The surface this nanobody covers is a patch of loops on a pentapeptide repeat-containing protein from Actinomycetes bacterium. It is rich in small residues such as serine, threonine and glycine, with charged side chains scattered among them. Every structure and outcome here is a model's prediction, not an experimental finding.

Target sequence: MTGENSALIVNGYTIEPGARLSGAYLTGADLAGVDLSRADLSSAHLSGANLSGANLTGTTLTGADLTDANLSGAQLSDSYLTGAHMTGSDLSDADLTRANMRGALLADATTTGAILTDTYLPRGFSADK

Starting nanobody: EVQLVESGGGLVQPGGSLRLSCTTSTSLSSIDTMGWYRQAPGKQRELVASILSSGRPGYADSMKGRFTISRDNARNTVFLEMNNLTTEDTAVYYCNAFLRDSRGEWQDYWGQGTQVTVSS

In silico complex, binder last:
Amino acid sequence: MTGENSALIVNGYTIEPGARLSGAYLTGADLAGVDLSRADLSSAHLSGANLSGANLTGTTLTGADLTDANLSGAQLSDSYLTGAHMTGSDLSDADLTRANMRGALLADATTTGAILTDTYLPRGFSADK
Amino acid sequence: EVQLVESGGGLVQPGGSLRLSCTTSTSLSSIDTMGWYRQAPGKQRELVASILSSGRPGYADSMKGRFTISRDNARNTVFLEMNNLTTEDTAVYYCNAFLRDSRGEWQDYWGQGTQVTVSS
Repeated sequence: MTGENSALIVNGYTIEPGARLSGAYLTGADLAGVDLSRADLSSAHLSGANLSGANLTGTTLTGADLTDANLSGAQLSDSYLTGAHMTGSDLSDADLTRANMRGALLADATTTGAILTDTYLPRGFSADK
Repeated sequence: EVQLVESGGGLVQPGGSLRLSCTTSTSLSSIDTMGWYRQAPGKQRELVASILSSGRPGYADSMKGRFTISRDNARNTVFLEMNNLTTEDTAVYYCNAFLRDSRGEWQDYWGQGTQVTVSS
């Protein structure tokens, strides 16, 4: 016998690997620990969202609004964060291995303990606060 | 291919103001992020400001309070208003766009640049 996993629905969106969430309205959403691996979150409205511990591996976040988002402990390896607004975000202990962060705004972001192996960082960025 | 055309640069005295314009060959609604960068002589190109498709502006730490980015979707144009300019603001200013191209690939496009010179 197989059980069926219930779909996770947030603000009317199905939250799952590979989800098509370009431009989605997720301001302040509770997305802690969700699996959004390989999702398209380009231009998504995620300011103040809780993405702590989320699986965002291979996720596209180009142009996303992550202002003041909680990304602590998130899995962001191989993600596209190009041009994202990450002002005031919490990236502590996040895995940013091979993430593309060209053009991202990281003013006041917290990066303590973040993994930055082969990360394409915005120019002038200084980690390890 | 997306073309970006900057205008509005020039020579200005310290304390002066300029408004830069960047007109795109495609609708701004199809662009995920528009940005202004600058490159001073002998320095690396650096982000000044960017604006999301939602219209949310953002600024590099060093630019707070003096510069304002805005967009006019009807004219496919992004602006950079620069106030209280100093000689440290002398640079070539470039417009940039991040978007998917017609093949679905993430691309960044650059304009040719416009010179801003602040001279006493």

Residues are numbered sequentially along each chain, without an antibody numbering scheme. At the start, the binder's CDR1 meets target S43, T62 and G83, CDR2 lies against target D65 and H85, and CDR3 stretches from target D40 to R102. Each trial mutates the best design so far.

## Trial 1: G58H

Q: What happens when G58H adds a ring to the binder's CDR2?

A: Predicted binding is far weaker. G58 only grazes target H85 and L105, and the variant cannot be placed confidently on the target. There may be no room for a side chain here, and glycine stays.

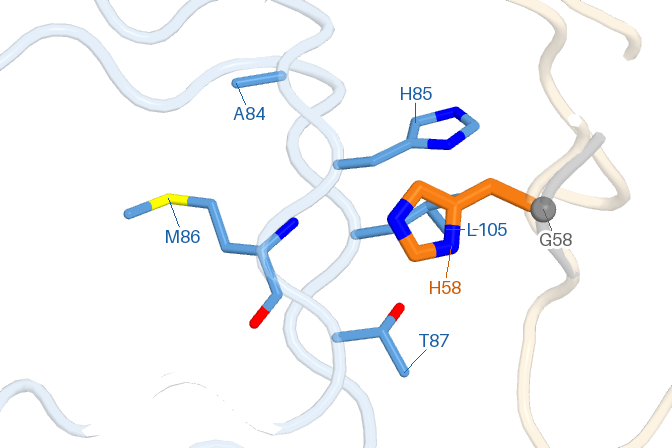
G58H laid onto the earlier pose near target H85 and L105, with the old residue gray, the new one orange and the target blue. Throughout, dashed lines are the polar contacts of just the one model drawn; only those that persist from model to model count as bonds in the text.

## Trial 2: D32Y and F98N

Q: How does the binder fare with D32Y in CDR1 and F98N in CDR3?

A: It ranks far worse, so both are dropped. D32 hydrogen-bonds to target S43 and rests against T62, whereas tyrosine lies against S42. F98 covers target T82, G83, R102 and G103, while the smaller, polar asparagine only brushes the surface. Either loss could be responsible.

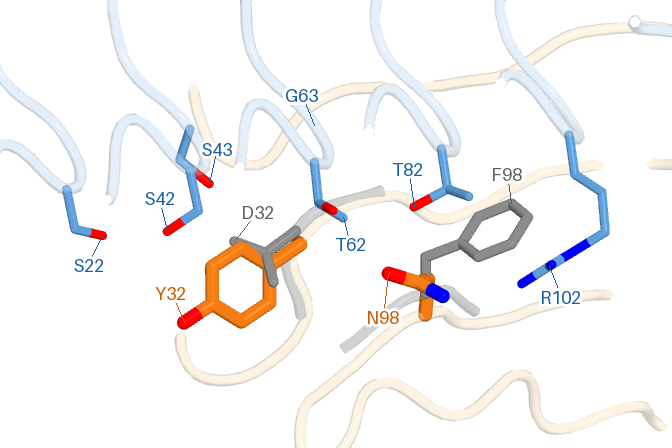
D32Y and F98N near target S42, S43, T82 and R102.

## Trial 3: L52R

Q: What does L52R, a new positive charge in CDR2, do?

A: The variant is expected to be a far weaker binder, and leucine stays. L52 nestles against target G63, D65 and H85. Arginine might seem a partner for D65, but no reliable pose emerges, suggesting that this spot suits a more compact, nonpolar side chain.

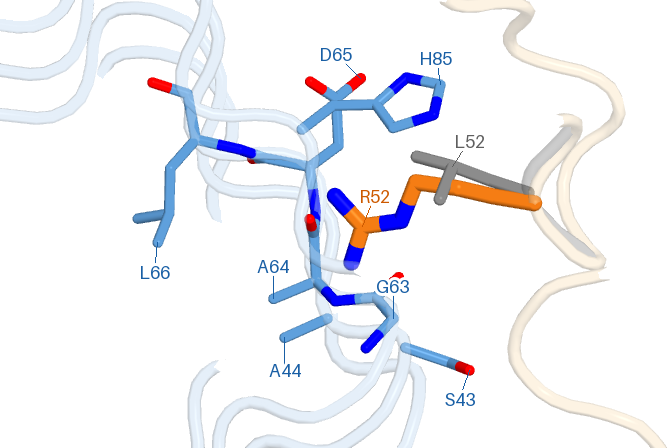
L52R laid onto the earlier pose near target G63, D65 and H85.

## Trial 4: R56P

Q: How does CDR2 respond to R56P?

A: The design ranks far worse and is set aside. R56 lies against target D65 and forms a salt bridge with it, while the variant's placement is uncertain. Proline removes the charge and constrains the backbone, and either could matter.

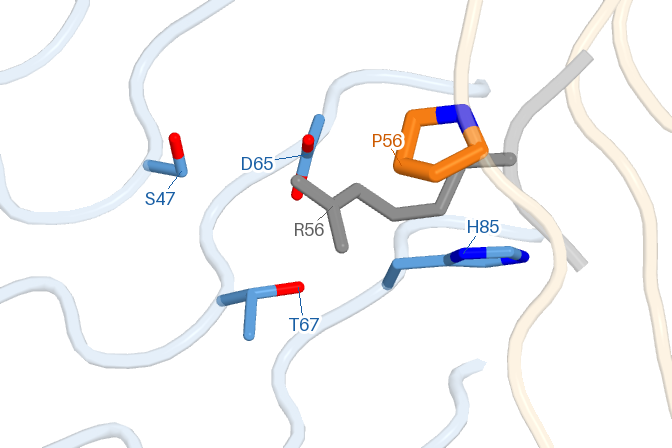
R56P near target D65 and T67.

## Trial 5: P57N

Q: What about P57N, next door in CDR2?

A: The ranking hardly moves, so proline stays. Both residues merely skim target H85. Elsewhere, binder T33, L47 and R56 gain packing while F98 loses some, with no clear net effect.

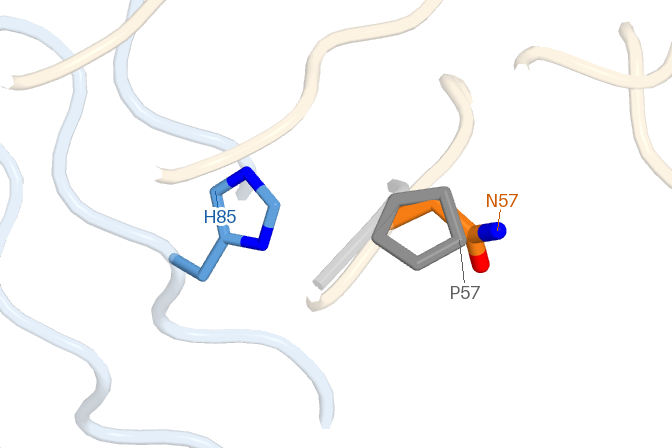
P57N beside target H85.

## Trial 6: D32F and F98Y

Q: What comes of pairing D32F in CDR1 with F98Y in CDR3?

A: Predicted binding is weaker, and neither is kept. A ring at binder position 32 again trades the target S43 hydrogen bond and T62 contact for packing against S42. Binder Y98 makes only light contact with target G83, R102 and G103. The repeated loss hints that D32 matters, though neither trial isolates it.

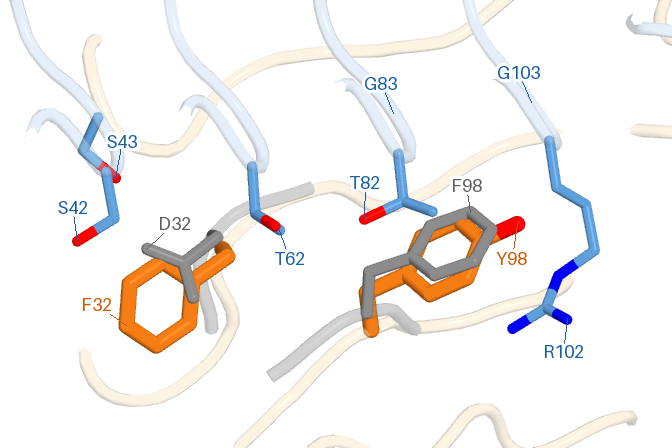
D32F and F98Y near target S42, S43, G83 and R102.

## Trial 7: W106F

Q: How does W106F, a smaller aromatic in CDR3, compare?

A: It ranks better and becomes the best design so far. Tryptophan lies on target S42, T60 and T62, whereas phenylalanine settles against Y80 and T82. Binder R100 also gains contact with target T60. The smaller ring may let the loop fit more comfortably.

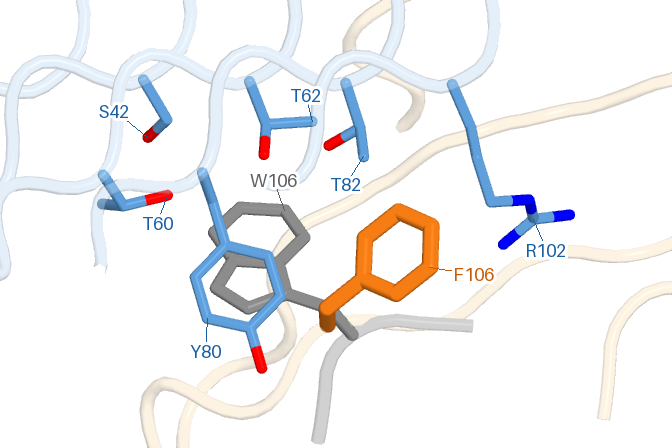
W106F among target S42, T60, T62, Y80 and T82.

## Trial 8: L99F

Q: With F106 in place, does L99F in CDR3 make a difference?

A: Predicted binding is about the same, and leucine stays. Both side chains only graze target T62, so the added bulk brings no new packing.

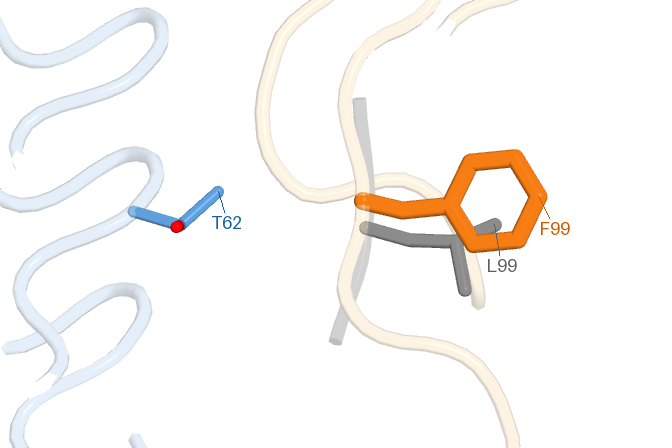
L99F beside target T62.

## Trial 9: P57A

Q: What does P57A do to the binder's CDR2?

A: The design ranks about level and is not carried forward. Alanine, like proline and asparagine, scarcely meets target H85. Proline's rigidity appears dispensable here.

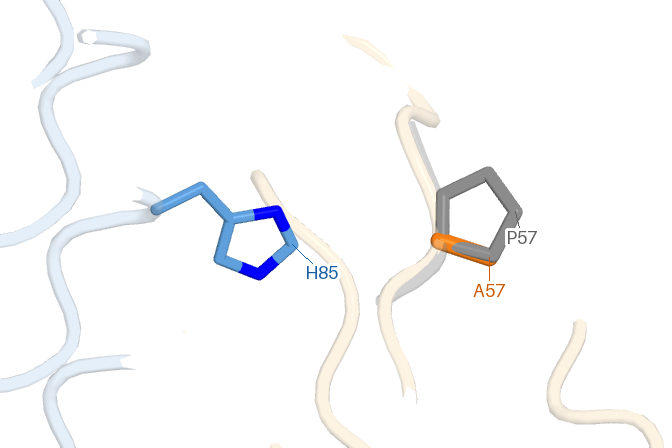
P57A beside target H85.

## Trial 10: G58D

Q: How does G58D, an acidic mutation in CDR2, fare?

A: It ranks far worse and is discarded. Glycine's glancing contact with target H85 and L105 again gives way to an unreliable pose. Since histidine and aspartate both do badly, the position probably needs glycine's small size or backbone freedom.

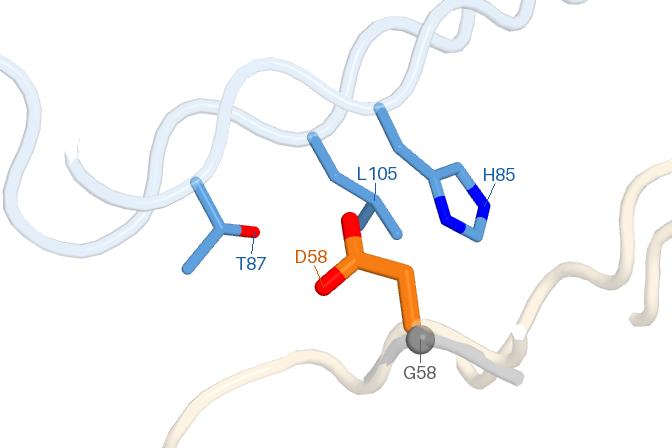
G58D laid onto the earlier pose near target H85, T87 and L105.

## Trial 11: R56K

Q: What happens when R56K swaps one basic residue for another in CDR2?

A: Predicted binding is essentially unchanged, so arginine stays. Lysine preserves both the packing and the salt bridge with target D65. Together with R56P, this suggests that a long, positive side chain is what counts.

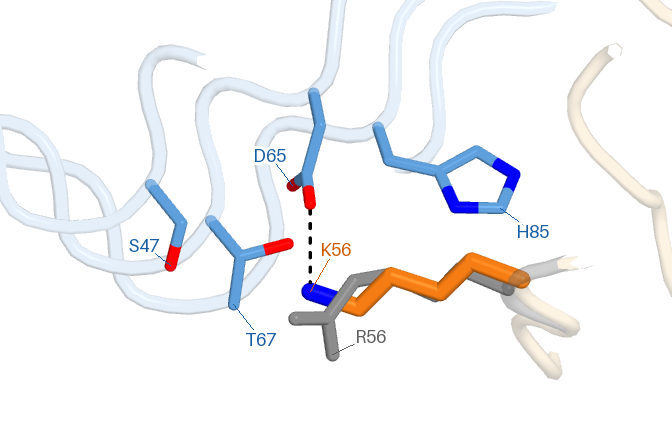
R56K near target D65 and T67.

## Trial 12: T33V

Q: What follows when T33V replaces a hydroxyl with a methyl in CDR1?

A: The variant is expected to be a stronger binder, and the mutation joins W106F. Threonine's hydrogen bond to the target G83 backbone disappears, but valine fits against both G63 and G83. Glycines leave their backbone exposed, which may suit a small nonpolar neighbour.

Elsewhere, binder F106 picks up target S42 and T60. Binder D32 loses target T62, binder F98 loses target G103, and binder S53 gives up its hydrogen bond to target S43, so the effect may not be purely local.

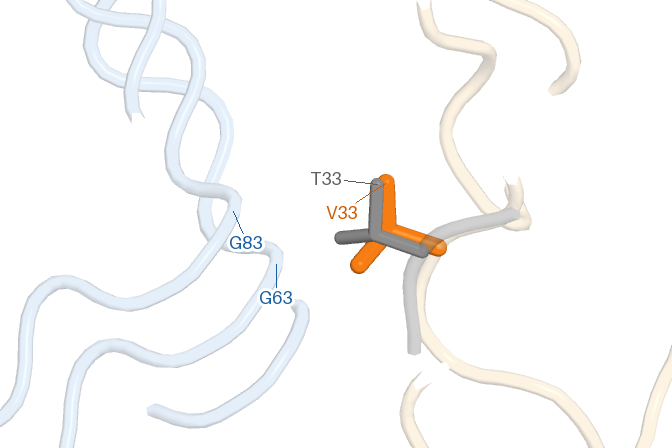
T33V beside target G63 and G83.

## Trial 13: Q107R

Q: Does Q107R in CDR3 change anything?

A: It ranks much the same and is left out. Neither residue holds a lasting contact with the target. Binder V33 loses its packing against target G83, at no evident cost.

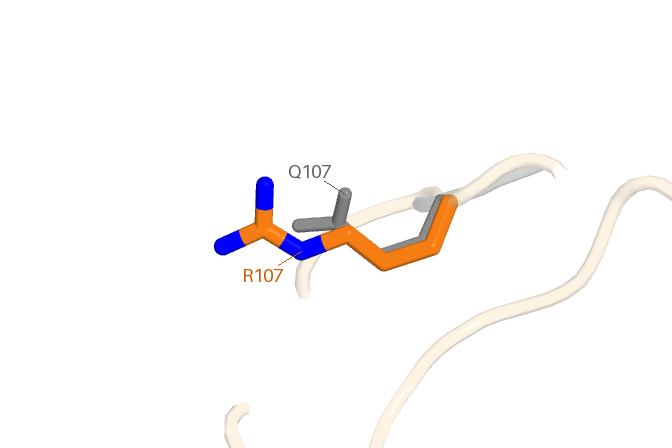
Q107R, with no target residue close enough to draw.

## Trial 14: R100N

Q: What is the effect of R100N, which removes a charge from CDR3?

A: Predicted binding holds about steady, and arginine stays. The salt bridge to target D40 gives way to packing against T60. Binder D32 regains target T62, and binder S53 its hydrogen bond to target S43. Binder F106 shifts from target S42 and T60 to Y80, and binder D61 no longer sits near the like-charged target D108. These changes may offset the lost bridge.

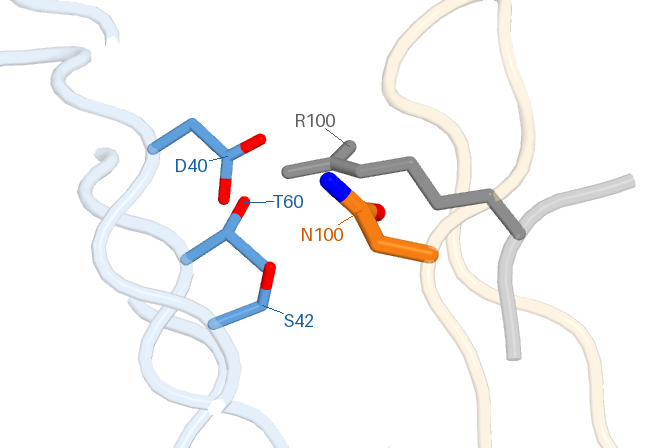
R100N near target D40, S42 and T60, with the old binder laid onto the new pose.

## Trial 15: S53I and F98I

Q: How do S53I in CDR2 and F98I in CDR3 fare together?

A: The pair ranks better, and both are kept. Binder position 53 only brushes target S43, before and after. F98 presses against target T82, G83 and R102, whereas I98 just skims T62, T82 and G83. Binder V33 also loses target G63. These contacts do not explain the gain, and neither mutation can be credited alone.

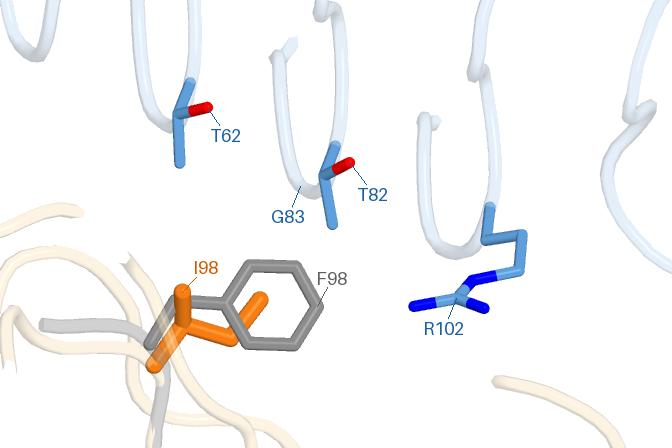
F98I near target T62, T82, G83 and R102.

## What this target wants

The best design overall carries T33V, S53I, F98I and W106F. It ranks far better than the start, and its interface is predicted with confidence.

Final nanobody: EVQLVESGGGLVQPGGSLRLSCTTSTSLSSIDVMGWYRQAPGKQRELVASILISGRPGYADSMKGRFTISRDNARNTVFLEMNNLTTEDTAVYYCNAILRDSRGEFQDYWGQGTQVTVSS

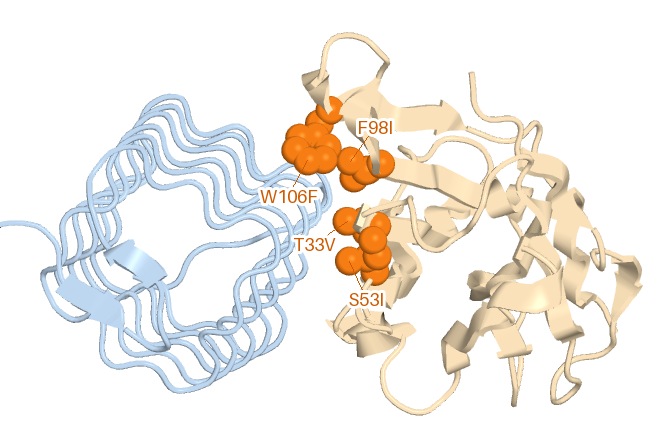
The final complex, with the target pale blue, the binder pale orange and the side chains that differ from the start as orange spheres.

In the binder's CDR2, the predictions favor leucine at 52 against target G63, D65 and H85, arginine or lysine at 56 for target D65, and glycine at 58. In CDR1, they favor valine at 33 over target G83, and probably aspartate at 32 for its hydrogen bond to target S43.

In CDR3, they prefer phenylalanine to tryptophan at 106, where the ring ends up on target S42, T60 and T62. Binder R100 pairs with target D40, though asparagine does about as well. Isoleucines at binder positions 53 and 98 are supported only as a pair.

Some contacts in the final model go untested: binder S50 hydrogen-bonds to target H85, binder L47 rests on target G103 and L105, and binder K64 forms a salt bridge with target D108.

The binder mutations tried at 57, 99 and 107 make little difference. The predictions argue against histidine or aspartate at 58, arginine at 52, proline at 56, and the pairs D32Y with F98N and D32F with F98Y. As G58 shows, a residue that scarcely meets the target is not always safe to change.